Scientist: This site on proteasome assembly chaperone 3, from Hypocreales, mixes methionines and aromatic rings with polar side chains and exposed backbone. How does a 94-residue minibinder cover the greasy parts while satisfying the polar ones?

The target is: MVFKETQVVEVSIPLPDSLDTRIYIRVTTLDKAVMVSLTTASQEELGATTPMGSMVYALPDRFNPQQPLATTIFTTQATVEFTTRTARILARKANRPVYVTNSISFVNAGMGGTVEEEMEALKNVIEVVSGQLSKEGLLEGTSVNEAS

The starting binder is: GAVTFLANGDRFALQVYEGGDPDDPESGDTVYALRAVSEYGTQYRRLSELPDEEVEALLAVYVPVDASSEAARAFWERLQERAELAERVRARRN

The two are predicted to dock like this:
Amino acid sequence: MVFKETQVVEVSIPLPDSLDTRIYIRVTTLDKAVMVSLTTASQEELGATTPMGSMVYALPDRFNPQQPLATTIFTTQATVEFTTRTARILARKANRPVYVTNSISFVNAGMGGTVEEEMEALKNVIEVVSGQLSKEGLLEGTSVNEAS
Amino acid sequence: GAVTFLANGDRFALQVYEGGDPDDPESGDTVYALRAVSEYGTQYRRLSELPDEEVEALLAVYVPVDASSEAARAFWERLQERAELAERVRARRN
């Protein structure tokens, strides 16, 4: 068996207006795809495993590049929309398949998970993951011309 | 059957199941499946039903927890067997 080279980065960012709950983001770069894992944890929860939540796979669509194809592998009602949007946005940006697992809970956000808080979290997650993929040379449409 | 975990780092985990077939407990077959709990109940995705690329992606990020049960190691070894078979099939086509 031959395993491809894998790069892993894990970071955390605050959950919107939360006192002690953070979004944990793990980006695993595979040979031909990206795996992004998302959850929330407070200080008290750091030693416990969290449920996976929803798992979505998104694939760039050559005929409709603004709308990558998305397939739900596991669905939870609370997380599937966030997970699908994240996967599609990242697949478009990276021009490669993206798997997203997500169990983010907004219960501990400042207002308990308003639309505004969810959109802020999505923006922040996309910004962090995009930044990491850019450092790895995996984003499309950027000025990465010095490599060729 | 046994429910256990494969880890993806320190805080991410995937529930897995090893045991009798939930849909046919009398068969005596051992089933390996991914497991997820939701508001709609427990979902299973049998390893036999996953496409090769999904198996390979799972293997790349999920490993048995260090102090894990024998069930977690058995599941992970089954993933490796599936990935090895898929790689051999692709190699023969090339």
């Amino acid at each position: 068996m031959v395993f491809k080279e894998t790069q892993v980065v894990e970071v955390s960012i605050p959950l919107p207006d939360s006192l002690d709950t953070r979004i944990y983001i793990r980006v695993t770069t595979l040979d031909k795809a990206v795996m992004v894992s998302l959850t929330t944890a407070s200080q008290e929860e750091l030693g416990a495993t969290t449920p996976m939540g929803s798992m979505v796979y998104a694939l760039p669509d050559r005929f409709n590049p603004q709308q990558p194809l998305a397939t739900t592998i596991f669905t939870t009602q609370a997380t599937v929309e966030f997970t699908t949007r994240t996967a599609r946005i990242l697949a478009r940006k990276a021009n490669r398949p993206v798997y997203v697992t997500n169990s983010i809970s907004f219960v501990n956000a400042g207002m308990g998970g308003t639309v505004e808080e969810e959109m802020e979290a999505l923006k922040n997650v996309i910004e962090v993951v995009s930044g990491q993929l850019s450092k790895e040379g995996l984003l499309e449409g950027t000025s990465v011309n010095e490599a060729s | 059957g046994a429910v256990t975990f494969l880890a993806n780092g320190d805080r991410f985990a995937l529930q897995v199941y090893e045991g009798g077939d939930p849909d046919d407990p009398e068969s005596g077959d051992t089933v390996y499946a991914l497991r997820a709990v939701s508001e709609y109940g427990t979902q299973y995705r049998r390893l036999s039903e996953l496409p090769d690329e999904e198996v390979e992606a799972l293997l790349a990020v999920y490993v048995p927890v260090d102090a894990s049960s024998e069930a977690a190691r058995a599941f992970w070894e089954r993933l490796q067997e599936r990935a090895e078979l898929a790689e051999r099939v692709r190699a023969r086509r090339n």

Colleague: We can compare each variant with the incumbent, the best design up to that point. All structures and binding outcomes here are computed predictions, not measurements.

Scientist: Binder loop residue Y62 grazes the target's M52 and T101. After Y62->F, does the binder attach better?

Colleague: No, it is predicted to attach less well, and has no reliable pose. Only a hydroxyl is removed, and such faint contacts don't explain the loss.

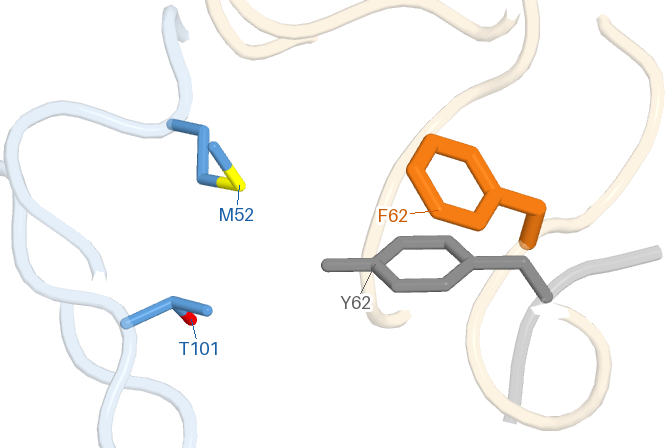
Y62->F laid onto the earlier pose near target M52 and T101, with the old side chain gray, the new one orange and target residues blue. Only one of the repeated predictions is pictured each time, with dashes for its possible hydrogen bonds; the text goes by what most predictions agree on, which may be fewer bonds.

Scientist: L14, in the binder's second strand, rests against target M52. Imagine a variant differing only by L14->F. How does its affinity compare?

Colleague: Its predicted affinity is lower, and its placement is uncertain. The larger ring may be hard to accommodate among these particular neighbours.

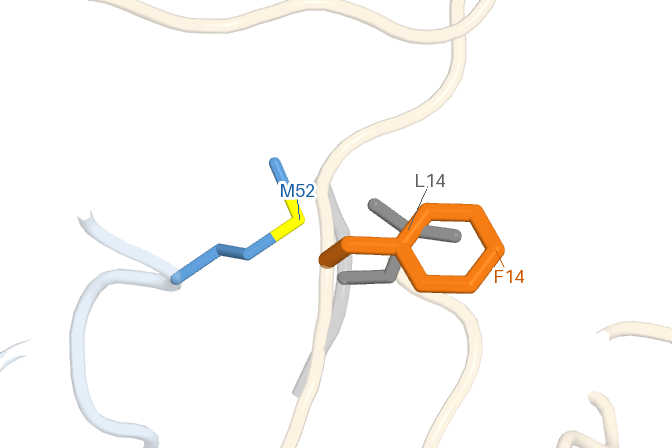
L14->F beside target M52.

Scientist: R45, in the binder's fourth strand, hydrogen-bonds to the backbone of target I73 and lies against F74. What is the impact of R45->A?

Colleague: Negative, the prediction says, with no dependable pose. Alanine cannot make that side-chain bond, and presumably nothing in this variant compensates.

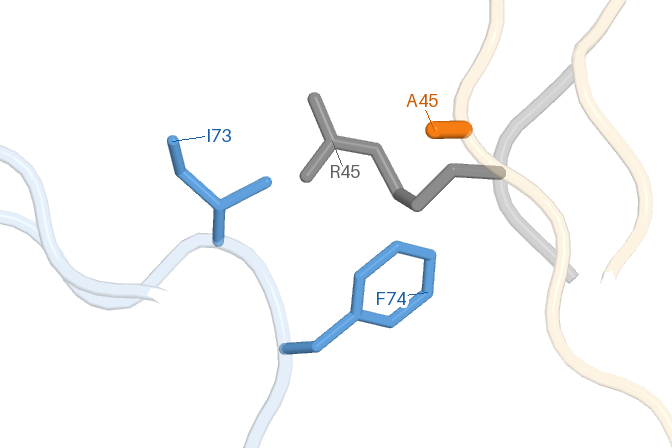
R45->A laid onto the earlier pose, with target I73 and F74.

Scientist: E54, in the binder's first helix, touches target I73. How does E54->F change affinity?

Colleague: It is predicted to raise it, so this becomes the incumbent. F54 meets target M55 and Y99, which probably suit a ring better than a carboxylate. Binder L34 gains contact with target M55 and binder R45 with I73, while binder N8 loses its hydrogen bond to S37.

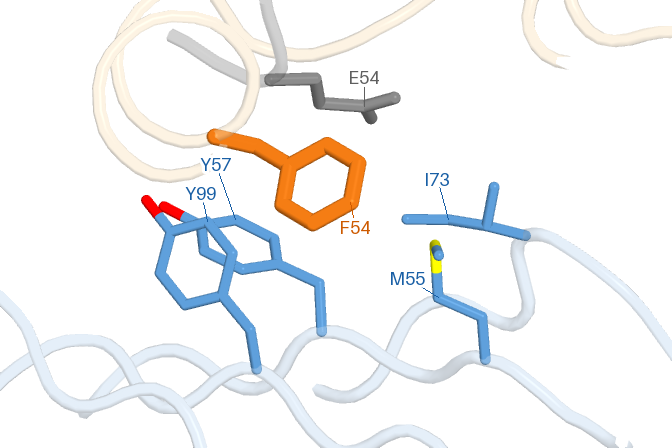
E54->F among target M55, Y57, I73 and Y99.

Scientist: Binder loop residue R11 forms a salt bridge with target E10, leans on Y24 and T39, and bonds backbone to backbone with T50. Does R11->V improve attachment?

Colleague: No, modelled attachment is far weaker, without a trustworthy pose. Valine lacks both the reach and the charge of arginine, and either could matter.

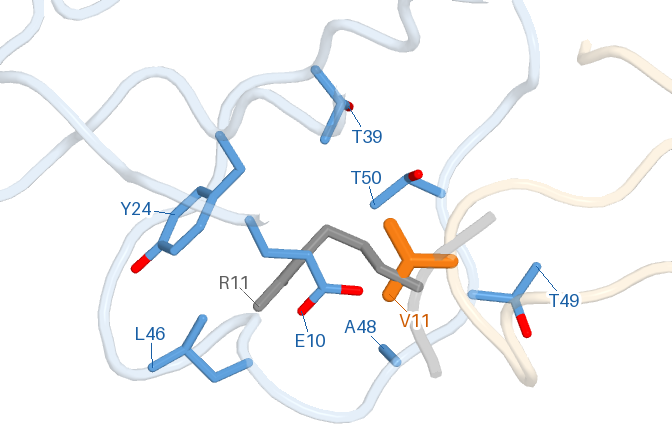
R11->V with target E10, Y24, T39 and T50.

Scientist: F12, in the binder's second strand, covers target R26, S37, L38 and T39. How would a version with just F12->L compare?

Colleague: Its computed affinity is much lower than the incumbent's, and no clear binding arrangement emerges. Leucine is still hydrophobic, so the broad, flat ring seems to be what this surface needs.

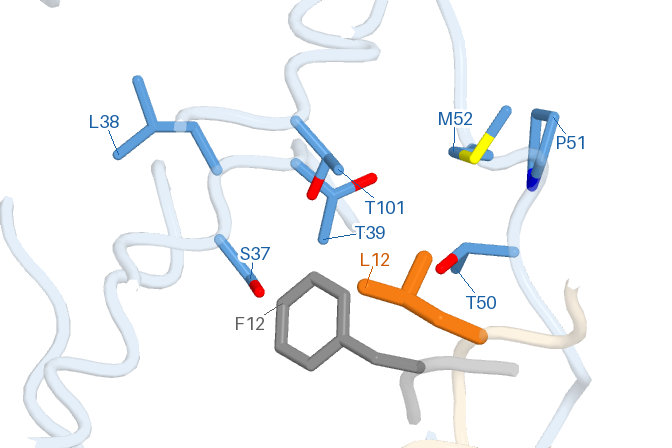
F12->L near target S37, L38, T39 and M52.

Scientist: Binder R45 now lies against target I73 and F74, still bonding to the I73 backbone. How would you describe the impact of R45->F?

Colleague: Strongly negative in the prediction, which cannot place the binder reliably. The ring forfeits the hydrogen bond and may be too rigid and bulky for this space.

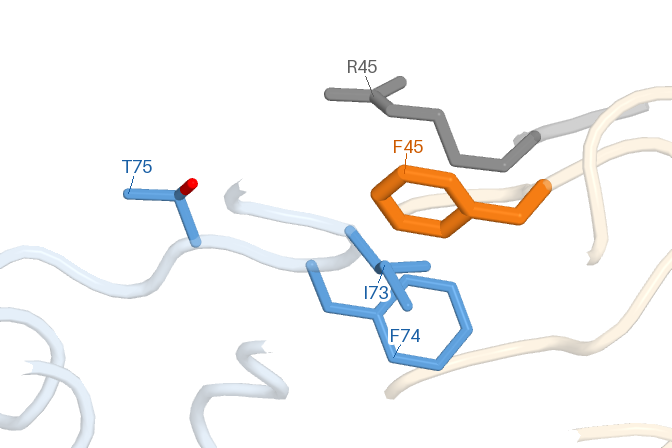
R45->F beside target I73, F74 and T75.

Scientist: Return to binder R11, with its links to target E10, Y24, T39 and T50. What does R11->E do to affinity?

Colleague: It is expected to lower it sharply. There is no firm pose to inspect, but a carboxylate near target E10 plausibly turns attraction into repulsion.

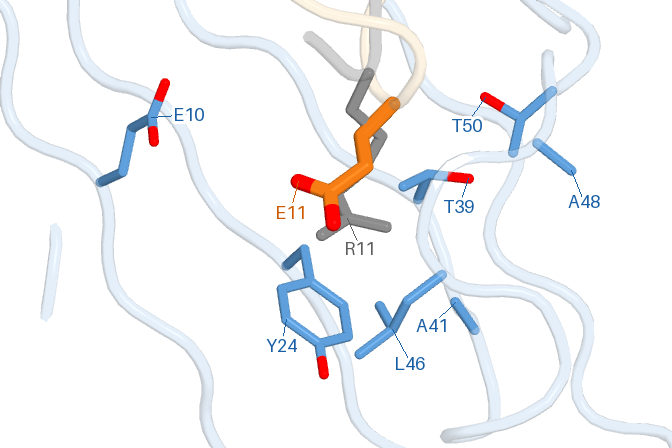
R11->E with target E10, Y24, T39 and T50.

Scientist: Does the binder attach better after R45->Y, replacing the same arginine against target I73 and F74?

Colleague: No, it is predicted to attach far less well, and the pose is unresolved. A ring with a hydroxyl fares like one without, suggesting that aromatic bulk is unwelcome here.

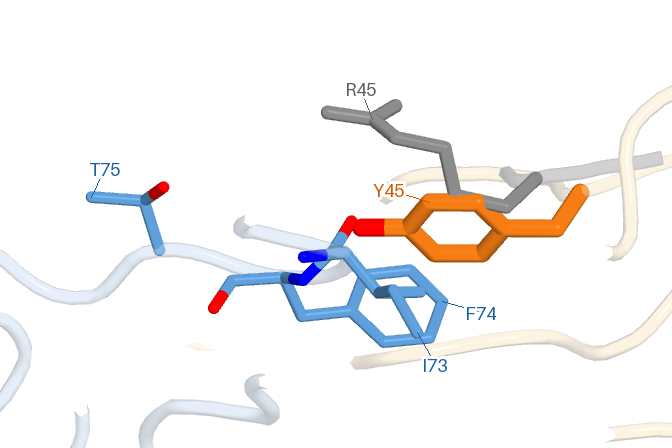
R45->Y laid onto the earlier pose, with target I73, F74 and T75.

Scientist: A57, in the binder's first helix, touches target L30. Suppose the only replacement is A57->I. How does affinity compare?

Colleague: Predicted affinity is higher, and the new incumbent carries both F54 and I57. Isoleucine keeps target L30 and reaches Y99, probably filling space that alanine leaves open, although binder L34 loses contact with target M55.

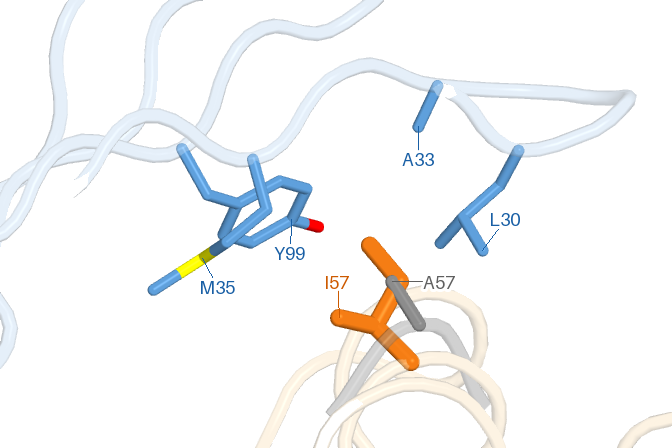
A57->I among target L30, A33, M35 and Y99.

Scientist: In this incumbent, binder Y62 only brushes target M35 and T101. What impact does Y62->F have here?

Colleague: Negligible, by the prediction, so the tyrosine stays. F62 settles against target M35, and binder L50 picks up target I73, without evident benefit. Since the same replacement hurts the starting design, its effect appears to depend on the rest of the interface.

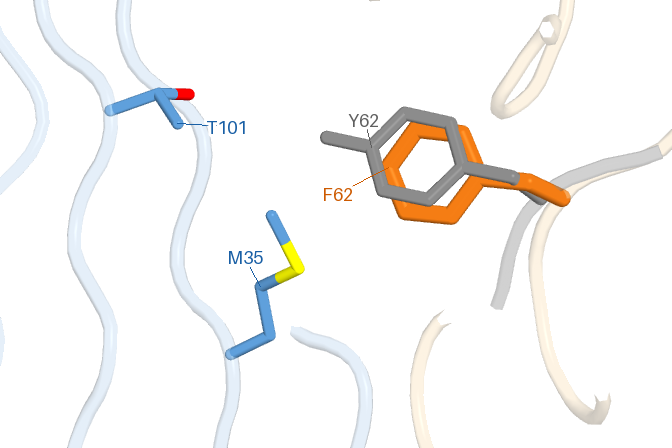
Y62->F near target M35 and T101.

Scientist: Binder R11 currently touches target Y24 and T39 and shares a backbone bond with T50, while binder Y62 skims M35 and T101. How do R11->I and Y62->I together change affinity?

Colleague: They are predicted to lower it. I11 keeps those contacts and adds packing and another hydrogen bond with target T50, while I62 has no stable partner. Binder P51 gains target Y99, and binder F54 gains M35. The contacts don't readily explain the decline, and neither replacement can be blamed alone.

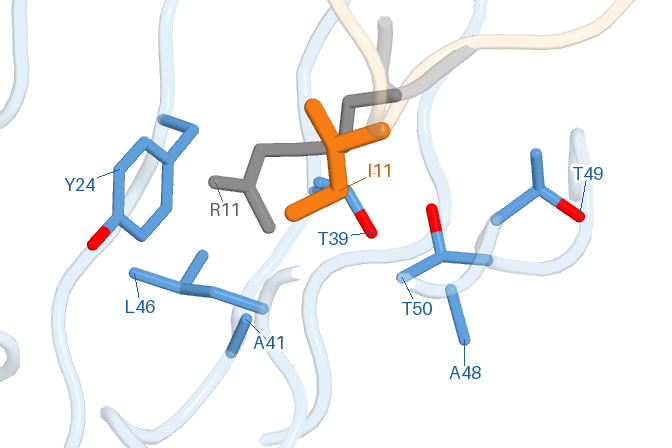
R11->I with target Y24, T39 and T50.

Scientist: Take binder F12 again, over target R26, S37, L38 and T39. Is attachment better after F12->S?

Colleague: No, computed attachment is far poorer. S12 merely grazes target T50, and binder L14 loses M52. Binder Q43 gains a bond to the target's T75 backbone, and binder E53 and Y62 meet P97 and M35 respectively. Apparently none of that makes up for the ring, consistent with the leucine result.

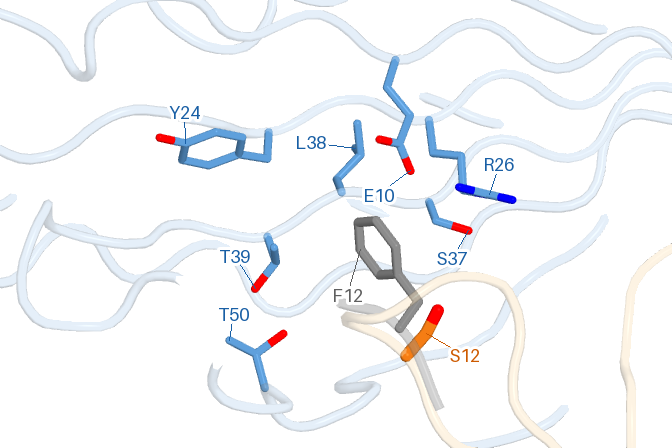
F12->S with target R26, S37, L38, T39 and T50.

Scientist: Binder L14 touches target M52, and binder R45 contacts I73 and F74, with its bond to the I73 backbone. Imagine L14->F and R45->A together. How does that compare?

Colleague: Predicted affinity is higher, and both join the incumbent. F14 spans target M35, M52, M55 and T101, while A45 retains F74. Binder N8 gains a hydrogen bond to target T28, binder P51 and E53 meet Y99 and A33 respectively, and binder I57 loses Y99.

Scientist: Yet each is unfavorable alone in the starting design.

Colleague: Perhaps shrinking residue 45 lets the binder settle so that the new ring fits. But F54 and I57 are also present now, so cooperation within the pair cannot be separated from the changed background.

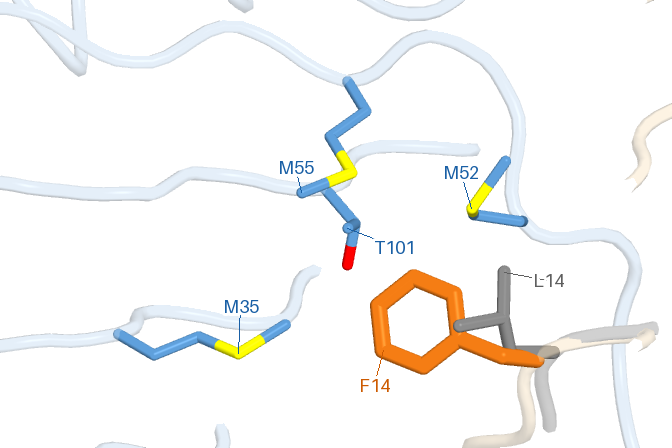
L14->F among target M35, M52, M55 and T101.

Scientist: Binder loop residue Y40 rests on target T75 and T76, and V61, in the binder's first helix, on V8 and T28. What is the impact of Y40->D with V61->N?

Colleague: Negative, as modelled. D40 touches target T76 and bonds to the Q77 backbone, while N61 touches T6 and T28. Three binder-to-target links disappear: the N8 bond to T28, the R11 salt bridge with E10, and the E39 bond to the Q77 backbone. Reduced nonpolar coverage may also contribute, but neither replacement is isolated.

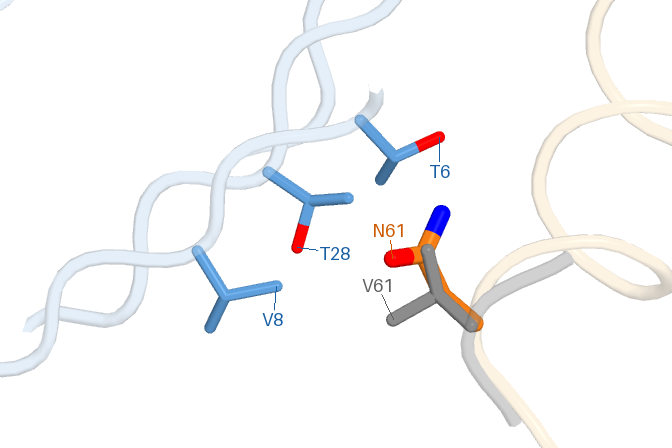
V61->N near target T6, V8 and T28.

Scientist: Q43, in the binder's fourth strand, lies against target F74 and hydrogen-bonds to the T75 backbone. How does Q43->W change affinity?

Colleague: It is predicted to lower it greatly. W43 hardly reaches either residue. Binder S38 gains target T76, but binder N8 and E39 lose their bonds to T28 and Q77, and binder Y40 loses T75. Tryptophan probably cannot reproduce glutamine's bond, and its bulk may shift the interface.

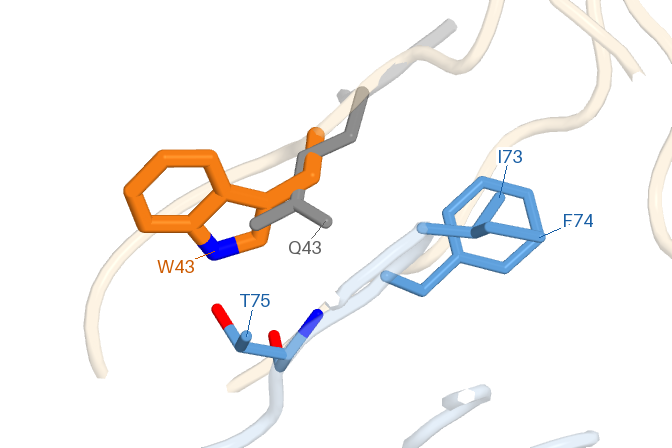
Q43->W beside target I73, F74 and T75.

Scientist: Which design is best overall?

Colleague: The one carrying L14->F, R45->A, E54->F and A57->I. It is predicted to bind far better than the start, with a confidently modelled interface.

Its sequence is: GAVTFLANGDRFAFQVYEGGDPDDPESGDTVYALRAVSEYGTQYARLSELPDEFVEILLAVYVPVDASSEAARAFWERLQERAELAERVRARRN

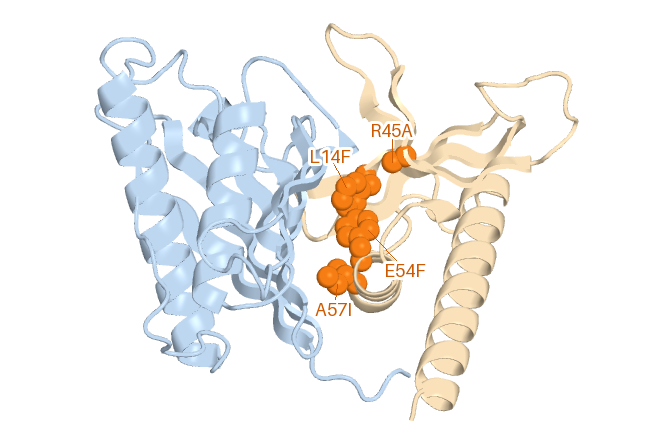
The whole final complex, with the target pale blue, the binder pale orange and side chains that differ from the start as orange spheres.

Scientist: What does this target want from a binder?

Colleague: The predictions favor substantial hydrophobic side chains over its methionine-rich surface. Binder F14 covers target M35, M52, M55 and T101, binder F54 meets M35, M55 and Y99, and binder I57 sits against L30 and M35. The ring at 14 is favored only in combination, alongside a small alanine at 45 and with the two helix replacements present.

Around that patch, they favor keeping the binder's flat F12 ring over target R26 and S37 through T39, its long, positive R11 near E10 and Y24, and its Q43 amide bonded to the T75 backbone. Binder Y40 and V61 are worth retaining, though the evidence covers them only as a pair, and no variant changing Y62 brings a gain.

On the binder, the predictions disfavor leucine or serine at 12, valine or glutamate at 11, aromatic rings at 45 and tryptophan at 43. They also favor judging each replacement with its neighbours, since added contacts alone do not ensure better modelled binding.